User: Which surface does the nanobody cover on this target, a DUF4142 domain-containing protein whose sequence here may be only one domain? Both chains are numbered sequentially.
Target sequence: MKRLLIASGFAIVLASSAFGQSAAEKTGVNSLIGVAPKTEDFVTEAAASDMFEIASSKLALERSDDATKTFAQQMITDHQKTTEEIKALVSAGKVKATIPTDMSKSERNMLDKLQKLQGDDFVKQYHSDQEEAHEAAVDLFKRYGDGGDNADLKAWAAKTRPALEHHLQMAKDLNK
Starting nanobody sequence: EVQLVESGGGLVQAGGSLRLSCVASGITISDRTMAWYRQPPGNERDWVATINPDNKMYADSVKGRFTVSRDNAKNTLYLQMNSLEPEDTATYYCWDYEDSIWGQGTLVTVSS

Folding the sequences together gives this model.
Amino acid sequence: MKRLLIASGFAIVLASSAFGQSAAEKTGVNSLIGVAPKTEDFVTEAAASDMFEIASSKLALERSDDATKTFAQQMITDHQKTTEEIKALVSAGKVKATIPTDMSKSERNMLDKLQKLQGDDFVKQYHSDQEEAHEAAVDLFKRYGDGGDNADLKAWAAKTRPALEHHLQMAKDLNK
Amino acid sequence: EVQLVESGGGLVQAGGSLRLSCVASGITISDRTMAWYRQPPGNERDWVATINPDNKMYADSVKGRFTVSRDNAKNTLYLQMNSLEPEDTATYYCWDYEDSIWGQGTLVTVSS
């Protein structure tokens, strides 16, 4: 009798195709295991995140207390700057990617929820959304800054991450 | 070379005041976002205050007691700390947002 011995190894099978890696990013597998997205997915996620930050912060300028309004103005200014910097890298030919014209469906749903809220309910939800969004942005920029596949964008992500960490610290303080 | 140099730390009694200074060289701080952080003994760095050309922001734990300001002619950032509490004991750092430059820190000890 031939006995087949199957050695149990913990092998992480990373999808090698562009489709498989994009699916791993969209499903959150890359974030769970600390793997960088492809350049196209990074640009999409970063630019869409900026759109959400700017749109949600414009609502906060209308609907929030003074401390939250001051935070929101900072978010508008700083996330407009990151979007301009991504656009510059693409337009200079250093980064091959399409910049999205709309935020993701998930981000649209978050914004639609905020648009229905007023007063303290709006402020609570906005603070929670800001902490969550900046945790995701810090993770995204860490993963790409550590392992991104475009040298110029990788360096830019690493340079930009401390600014997002600063935003996260302020958001955590607001969401106390 | 770009440097941020903090000074003004020391030992102070609870309820007292100190003013910290951060002198910048190699950059001009007038149109930048600058921040103060502090690191309590054995803990991570915590955000304290941020200043940009238009606004100032404060952590909830220091609001009403601390004031961030700058003197653009001296290229110097300040943190005025009033009504100090023992929990304010930390090494205080200034930080430049645009280039992520840290100073070496200045120790503040608040005795009860």

Advisor: It covers two stretches of helix on the target, Asp66 to Lys81 and Pro162 to Leu174, plus Lys176 in a loop. The surface is mostly polar, with acidic residues (Asp66, Asp78, Asp173) and a histidine pair (His166, His167), but Phe71 and Met170 add greasy spots. The binder meets it mainly through CDR2 and CDR3. All structures and effects discussed here are computed by a prediction model, not measured, and real binding may differ.

User: Take alanine 35 to glutamine. Ala35, in CDR1, only grazes the target's His166. Is the edit favourable for binding?

Advisor: Unfavourable, and by a large margin, in the prediction. The model finds no reliable placement for this mutant, so Gln35 has no contacts to read. Probably the longer, polar side chain doesn't fit where small alanine sits. The starting design remains the current lead.

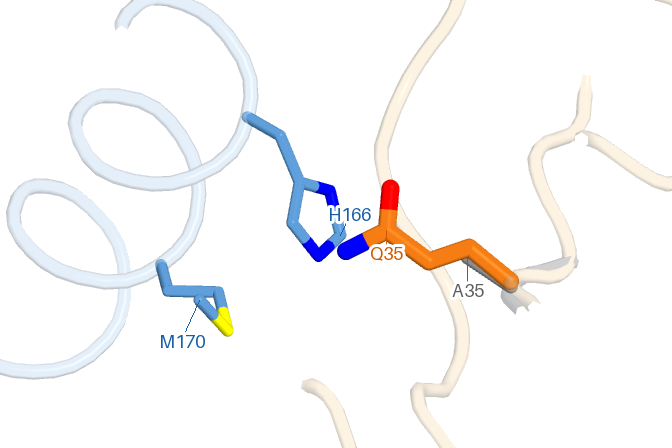
Alanine 35 to glutamine, laid onto the earlier design's pose, with the old side chain gray, the new one orange and the target's His166 and Met170 blue. In every panel, a dashed line is a polar contact in that particular model; the text goes by what most predictions agree on, which may be fewer bonds.

User: Evaluate asparagine 52 to leucine. Asn52, in CDR2, hydrogen-bonds to the target's Gln74. Better binder, worse or equivalent?

Advisor: Better binder, as predicted. Leu52 loses that hydrogen bond but rests against Gln74, and nearby Asn55 gains a hydrogen bond to the target's Thr70. A plausible reason is that a greasy side chain makes good use of contact here without needing a polar partner. This mutant becomes the current lead.

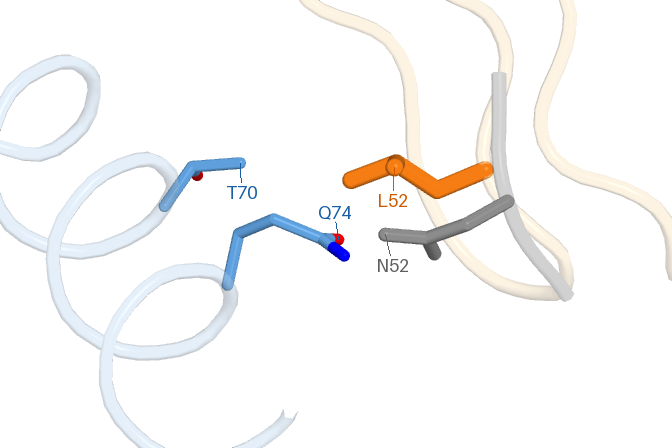
Asparagine 52 to leucine, with the target's Thr70 and Gln74.

User: Can asparagine 55 to histidine out-bind the current lead? Asn55, in CDR2, now touches Thr70 and hydrogen-bonds to it.

Advisor: No, it is predicted to fall far short. The model can't place the mutant with confidence, so His55 shows no dependable contacts. Histidine is bulkier than asparagine, and on this background it may simply crowd the site. The lead stays as it was.

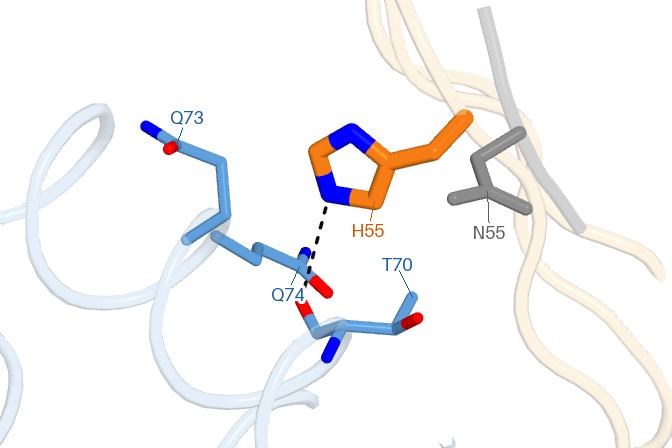
Asparagine 55 to histidine, with the target's Thr70, Gln73 and Gln74.

User: Say whether leucine 52 to lysine together with serine 100 to aspartate raises binding. Leu52 rests against Gln74; Ser100, in CDR3, sits against the target's Pro162.

Advisor: It doesn't; predicted binding drops sharply. No trustworthy pose emerges, so neither new residue has contacts to report. Both edits put a charge where an uncharged side chain had been, which may be the trouble, but the pair can't show which edit does the harm. Leu52 and Ser100 stay.

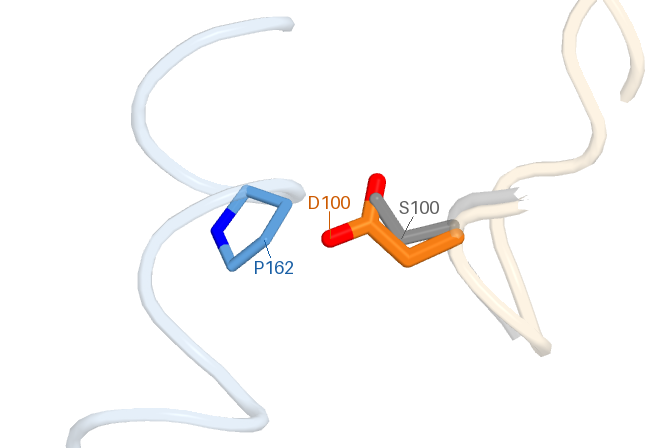
Serine 100 to aspartate, laid onto the earlier design's pose, with the target's Pro162.

User: Where does serine 100 to tyrosine stand relative to the current lead? Ser100 still has only Pro162 to touch.

Advisor: Far behind it, by prediction. The model again fails to settle on a pose. Tyrosine is much larger than serine, so lack of room beside Pro162 is a reasonable guess. The lead keeps Ser100.

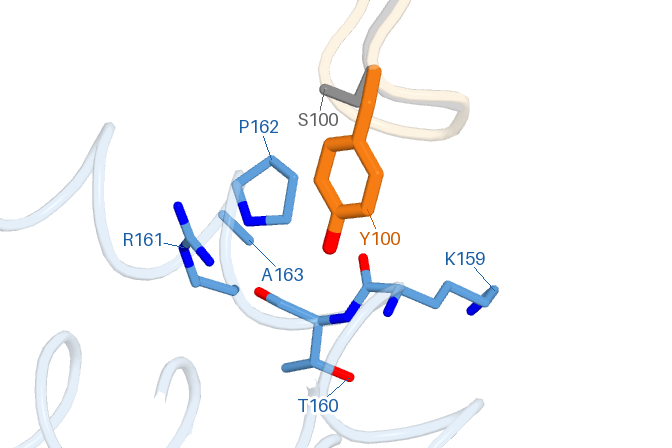
Serine 100 to tyrosine, laid onto the earlier design's pose, with the target's Lys159, Thr160, Arg161, Pro162 and Ala163.

User: Is alanine 35 to lysine plus tyrosine 97 to phenylalanine a favourable change? Ala35 grazes His166. Tyr97, in CDR3, hydrogen-bonds to the target's Asp78 and lies against Ala163 and His166.

Advisor: Unfavourable, with a large predicted loss. There is no dependable pose to read contacts from. Phenylalanine can't replace tyrosine's side-chain hydrogen bond, and lysine is far bulkier than alanine; either could contribute, and the two aren't separated. Neither edit is kept.

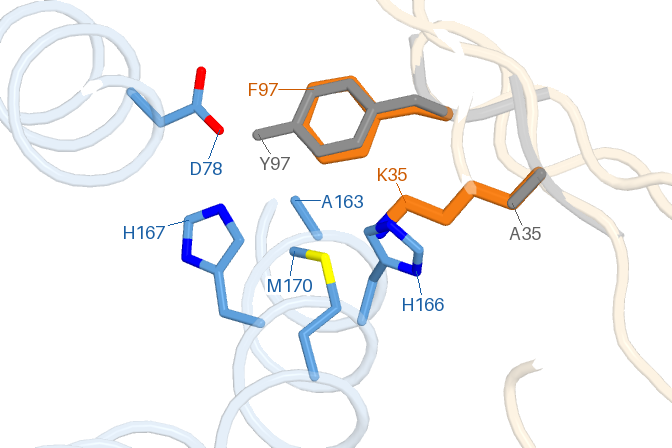
Tyrosine 97 to phenylalanine and alanine 35 to lysine, laid onto the earlier design's pose, with the target's Asp78, Ala163, His166, His167 and Met170.

User: Evaluate aspartate 54 to lysine. Asp54, in CDR2, has no lasting contact with the target. Better, worse or equivalent?

Advisor: A much worse binder, according to the model. Lys54 makes no lasting contact either, so the contacts don't explain the loss. The edit does reverse the charge, but how that matters is unclear. Asp54 stays in the lead.

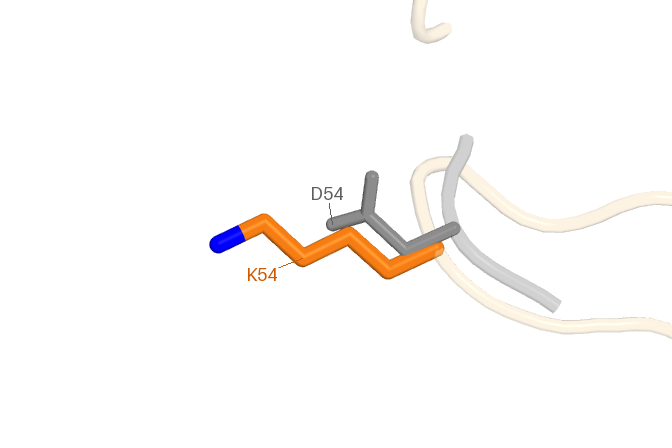
Aspartate 54 to lysine, with no target residue close enough to be drawn.

User: Can asparagine 55 to histidine combined with tyrosine 97 to histidine out-bind the current lead? Asn55 touches and hydrogen-bonds to Thr70; Tyr97 hydrogen-bonds to Asp78 and lies against Ala163 and His166.

Advisor: Yes, it is predicted to. His97 hydrogen-bonds to Asp78, His166 and His167 while still lying against Ala163 and His166, and His55 now rests on the target's Ala67. Thr33 gains a hydrogen bond to Gln74, though Tyr37 loses its contacts with His166. Histidine's ability to hydrogen-bond among polar neighbours probably helps at 97. The same edit at 55 did badly alone, so the gain belongs to the pair, or to His97, which isn't tested alone. Both edits enter the lead.

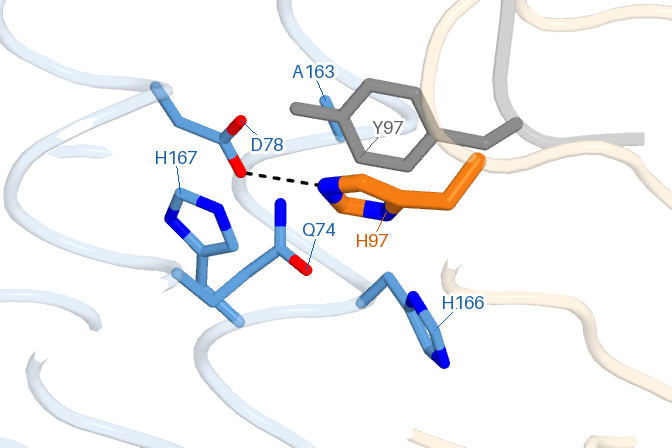
Tyrosine 97 to histidine, with the target's Gln74, Asp78, Ala163, His166 and His167.

User: Say whether methionine 57 to phenylalanine raises binding. Met57, in CDR2, lies against the target's Met170, Asp173 and Leu174.

Advisor: It doesn't; the model has it lowering binding. Phe57 touches the same three residues, but the binder's Asp60 now sits close to the target's Asp173. Repulsion between those two negative charges may outweigh whatever the aromatic ring offers. Met57 is retained.

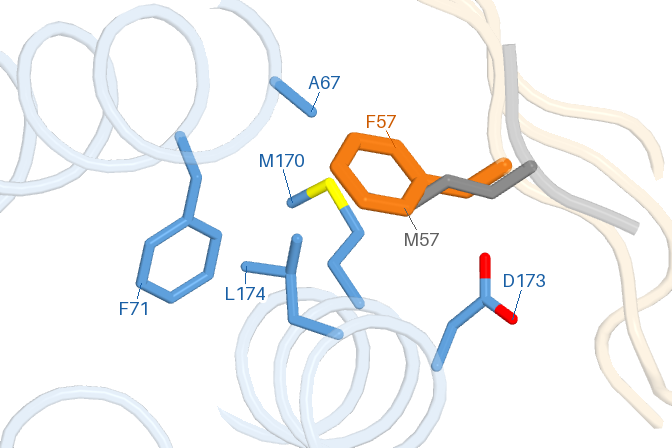
Methionine 57 to phenylalanine, with the target's Ala67, Phe71, Met170, Asp173 and Leu174.

User: Where does glutamate 98 to glutamine stand against the current lead? Glu98, in CDR3, hydrogen-bonds to the target's Lys81 through its backbone.

Advisor: About level with it, in the prediction. Gln98 keeps the same backbone hydrogen bond. Since the side chain isn't making that contact, losing its charge plausibly costs little. The edit isn't carried forward.

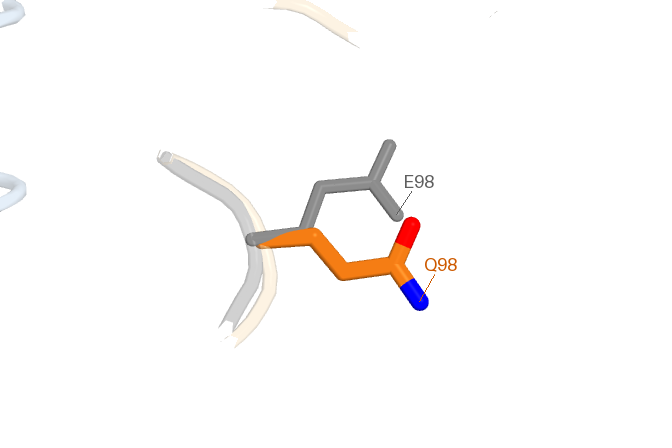
Glutamate 98 to glutamine, with no target residue close enough to be drawn.

User: Is aspartate 54 to lysine with methionine 57 to phenylalanine favourable? Asp54 now just brushes Thr70, and Met57 touches Met170, Asp173 and Leu174.

Advisor: Unfavourable, the model expects. Lys54 still only brushes Thr70, and Phe57 keeps Met57's contacts. Asp60 again comes close to Asp173, so like-charge repulsion may contribute, as it may with phenylalanine alone. The lead is unchanged.

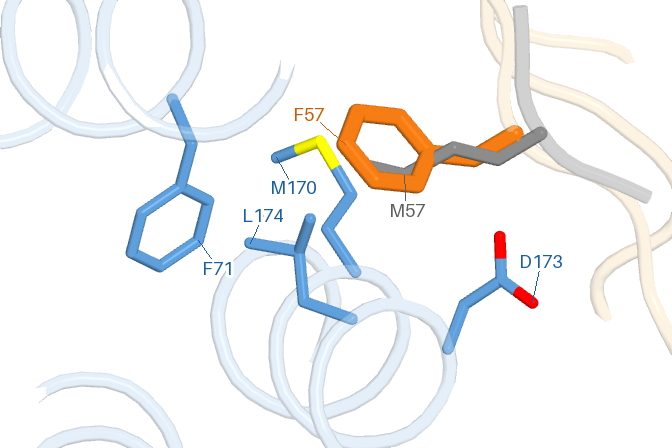
Methionine 57 to phenylalanine in the double mutant, with the target's Phe71, Met170, Asp173 and Leu174.

User: Evaluate leucine 52 to tryptophan with aspartate 54 to tyrosine. Leu52 now touches Thr70 and Met170, while Asp54 brushes Thr70. Better, worse or equivalent?

Advisor: Much worse, by prediction. Trp52 keeps both contacts and even adds a hydrogen bond to Gln74, while Tyr54 has no lasting contact. Asp60 also nears Asp173, an unfavourable charge pairing, but the contacts don't clearly account for so large a loss. Leu52 and Asp54 remain.

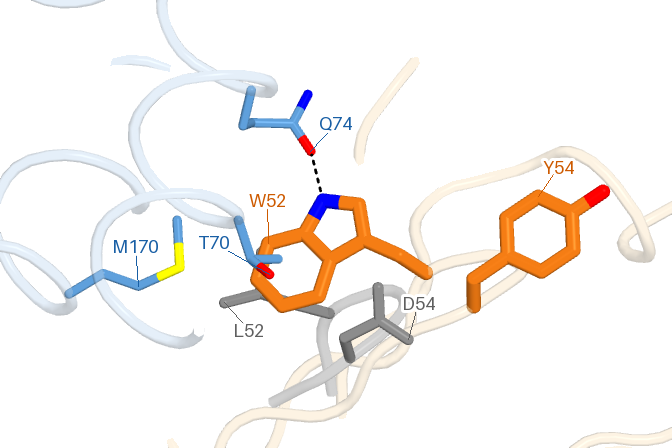
Leucine 52 to tryptophan and aspartate 54 to tyrosine, with the target's Thr70, Gln74 and Met170.

User: Can proline 53 to glycine plus glutamate 98 to glutamine out-bind the current lead? Pro53, in CDR2, skims Thr70; Glu98 holds Lys81 through its backbone.

Advisor: Yes, the model puts it ahead. Gly53 still skims Thr70, Gln98 keeps the backbone hydrogen bond, and Leu52 gains contact with the target's Phe71. Glutamine 98 alone is neutral on this same background, so the gain points to glycine, or to the two together. Glycine's flexibility may let CDR2 settle better. Both edits join the lead.

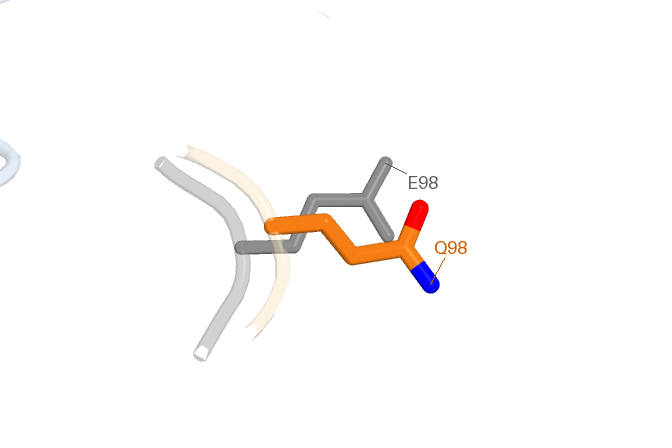
Glutamate 98 to glutamine in the double mutant, with no target residue close enough to be drawn.

User: Say whether methionine 57 to phenylalanine with histidine 97 to arginine raises binding. Met57 touches Met170, Asp173 and Leu174; His97 hydrogen-bonds to Asp78 and His166 and lies against Ala163 and His166.

Advisor: It doesn't; predicted binding falls steeply. The model offers no reliable pose, so the new contacts are unknown. Arginine is longer than histidine and carries a full positive charge, which may suit this histidine-lined spot poorly, but the pair leaves the blame unassigned. The lead holds.

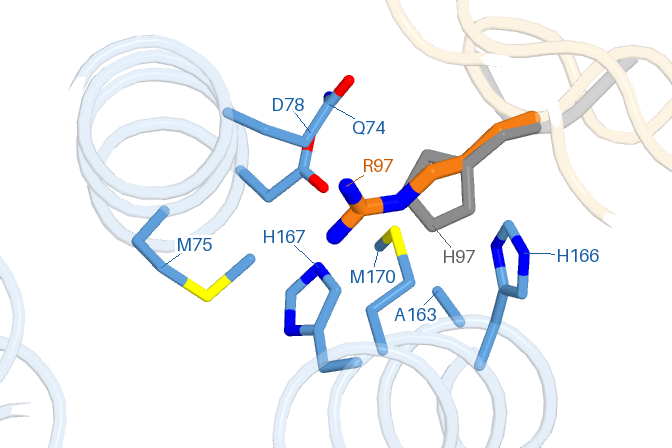
Histidine 97 to arginine, laid onto the earlier design's pose, with the target's Gln74, Met75, Asp78, Ala163, His166, His167 and Met170.

User: Where does methionine 57 to phenylalanine alone stand now that the lead has Gly53 and Gln98? Met57 still touches Met170, Asp173 and Leu174.

Advisor: Ahead of the lead, in the model's view. Phe57 keeps all three contacts, and Tyr58 gains a backbone hydrogen bond to Asp173, though Leu52 loses touch with Met170. The Asp60–Asp173 clash seen with this edit earlier isn't reported here, which may be why the ring now pays off. Phe57 enters the lead.

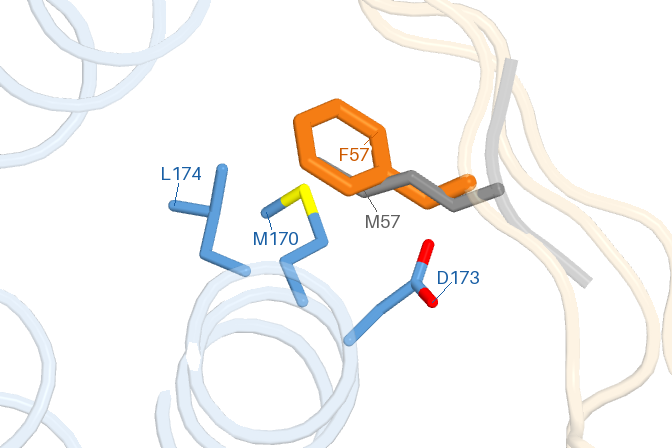
Methionine 57 to phenylalanine, with the target's Met170, Asp173 and Leu174.

User: Is alanine 35 to histidine favourable? Ala35 continues to graze His166.

Advisor: Unfavourable, with a large predicted loss. No dependable pose appears, so His35 has no contacts to describe. As with the other replacements here, too much bulk in a small space is the likeliest reading. Ala35 stays.

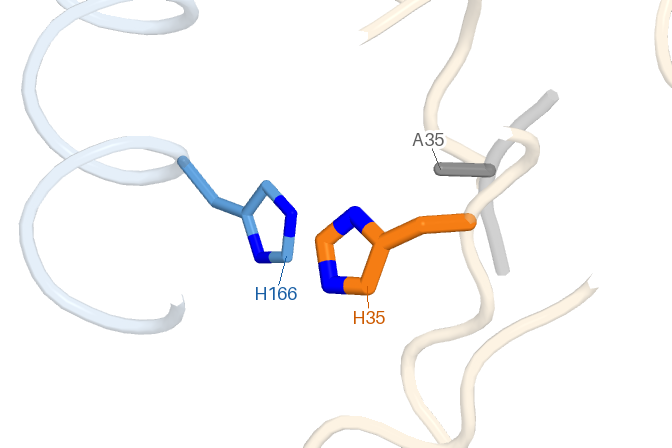
Alanine 35 to histidine, with the target's His166.

User: Which design is best overall?

Advisor: The lead with Leu52, Gly53, His55, Phe57, His97 and Gln98. It is predicted to be far better than the starting design, with a confidently modelled interface.
Final nanobody sequence: EVQLVESGGGLVQAGGSLRLSCVASGITISDRTMAWYRQPPGNERDWVATILGDHKFYADSVKGRFTVSRDNAKNTLYLQMNSLEPEDTATYYCWDHQDSIWGQGTLVTVSS

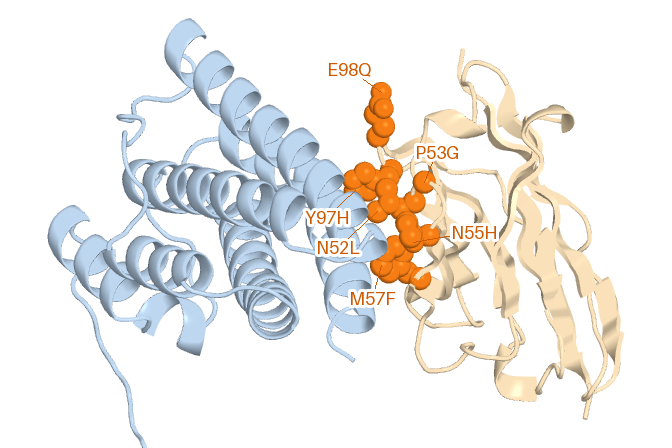
The whole final complex, target pale blue and binder pale orange, with side chains that differ from the start as orange spheres.

User: So what does this target want from a binder?

Advisor: The predictions favor a polar centre with greasy contacts around it. At 97, they favor histidine, which hydrogen-bonds to Asp78 and His166; phenylalanine and arginine appear only in failing pairs, so the case against them is suggestive. Beside it, Trp95 rests on Pro162 and His166, and Thr50 hydrogen-bonds to His166; neither is varied.

In CDR2, position 52 favors a mid-sized greasy side chain against Thr70 and Gln74; lysine and tryptophan fare badly, though only in pairs. Histidine at 55 reaches Asp66, Ala67 and Thr70, but is favored only alongside His97. Position 57 wants a large hydrophobic residue against Met170, Asp173 and Leu174, and whether phenylalanine beats methionine depends on the rest of the loop.

Charge matters at the edge: in the final model Asp60 pairs with Lys176 and Lys63 with Asp173, so avoid pushing Asp60 towards Asp173. Keep position 35 small and Ser100 as it is, since every replacement tried there comes with a large predicted loss. Keep Asp54 too, although its contacts don't say why. Position 98 works through its backbone, so its side chain is freer to change.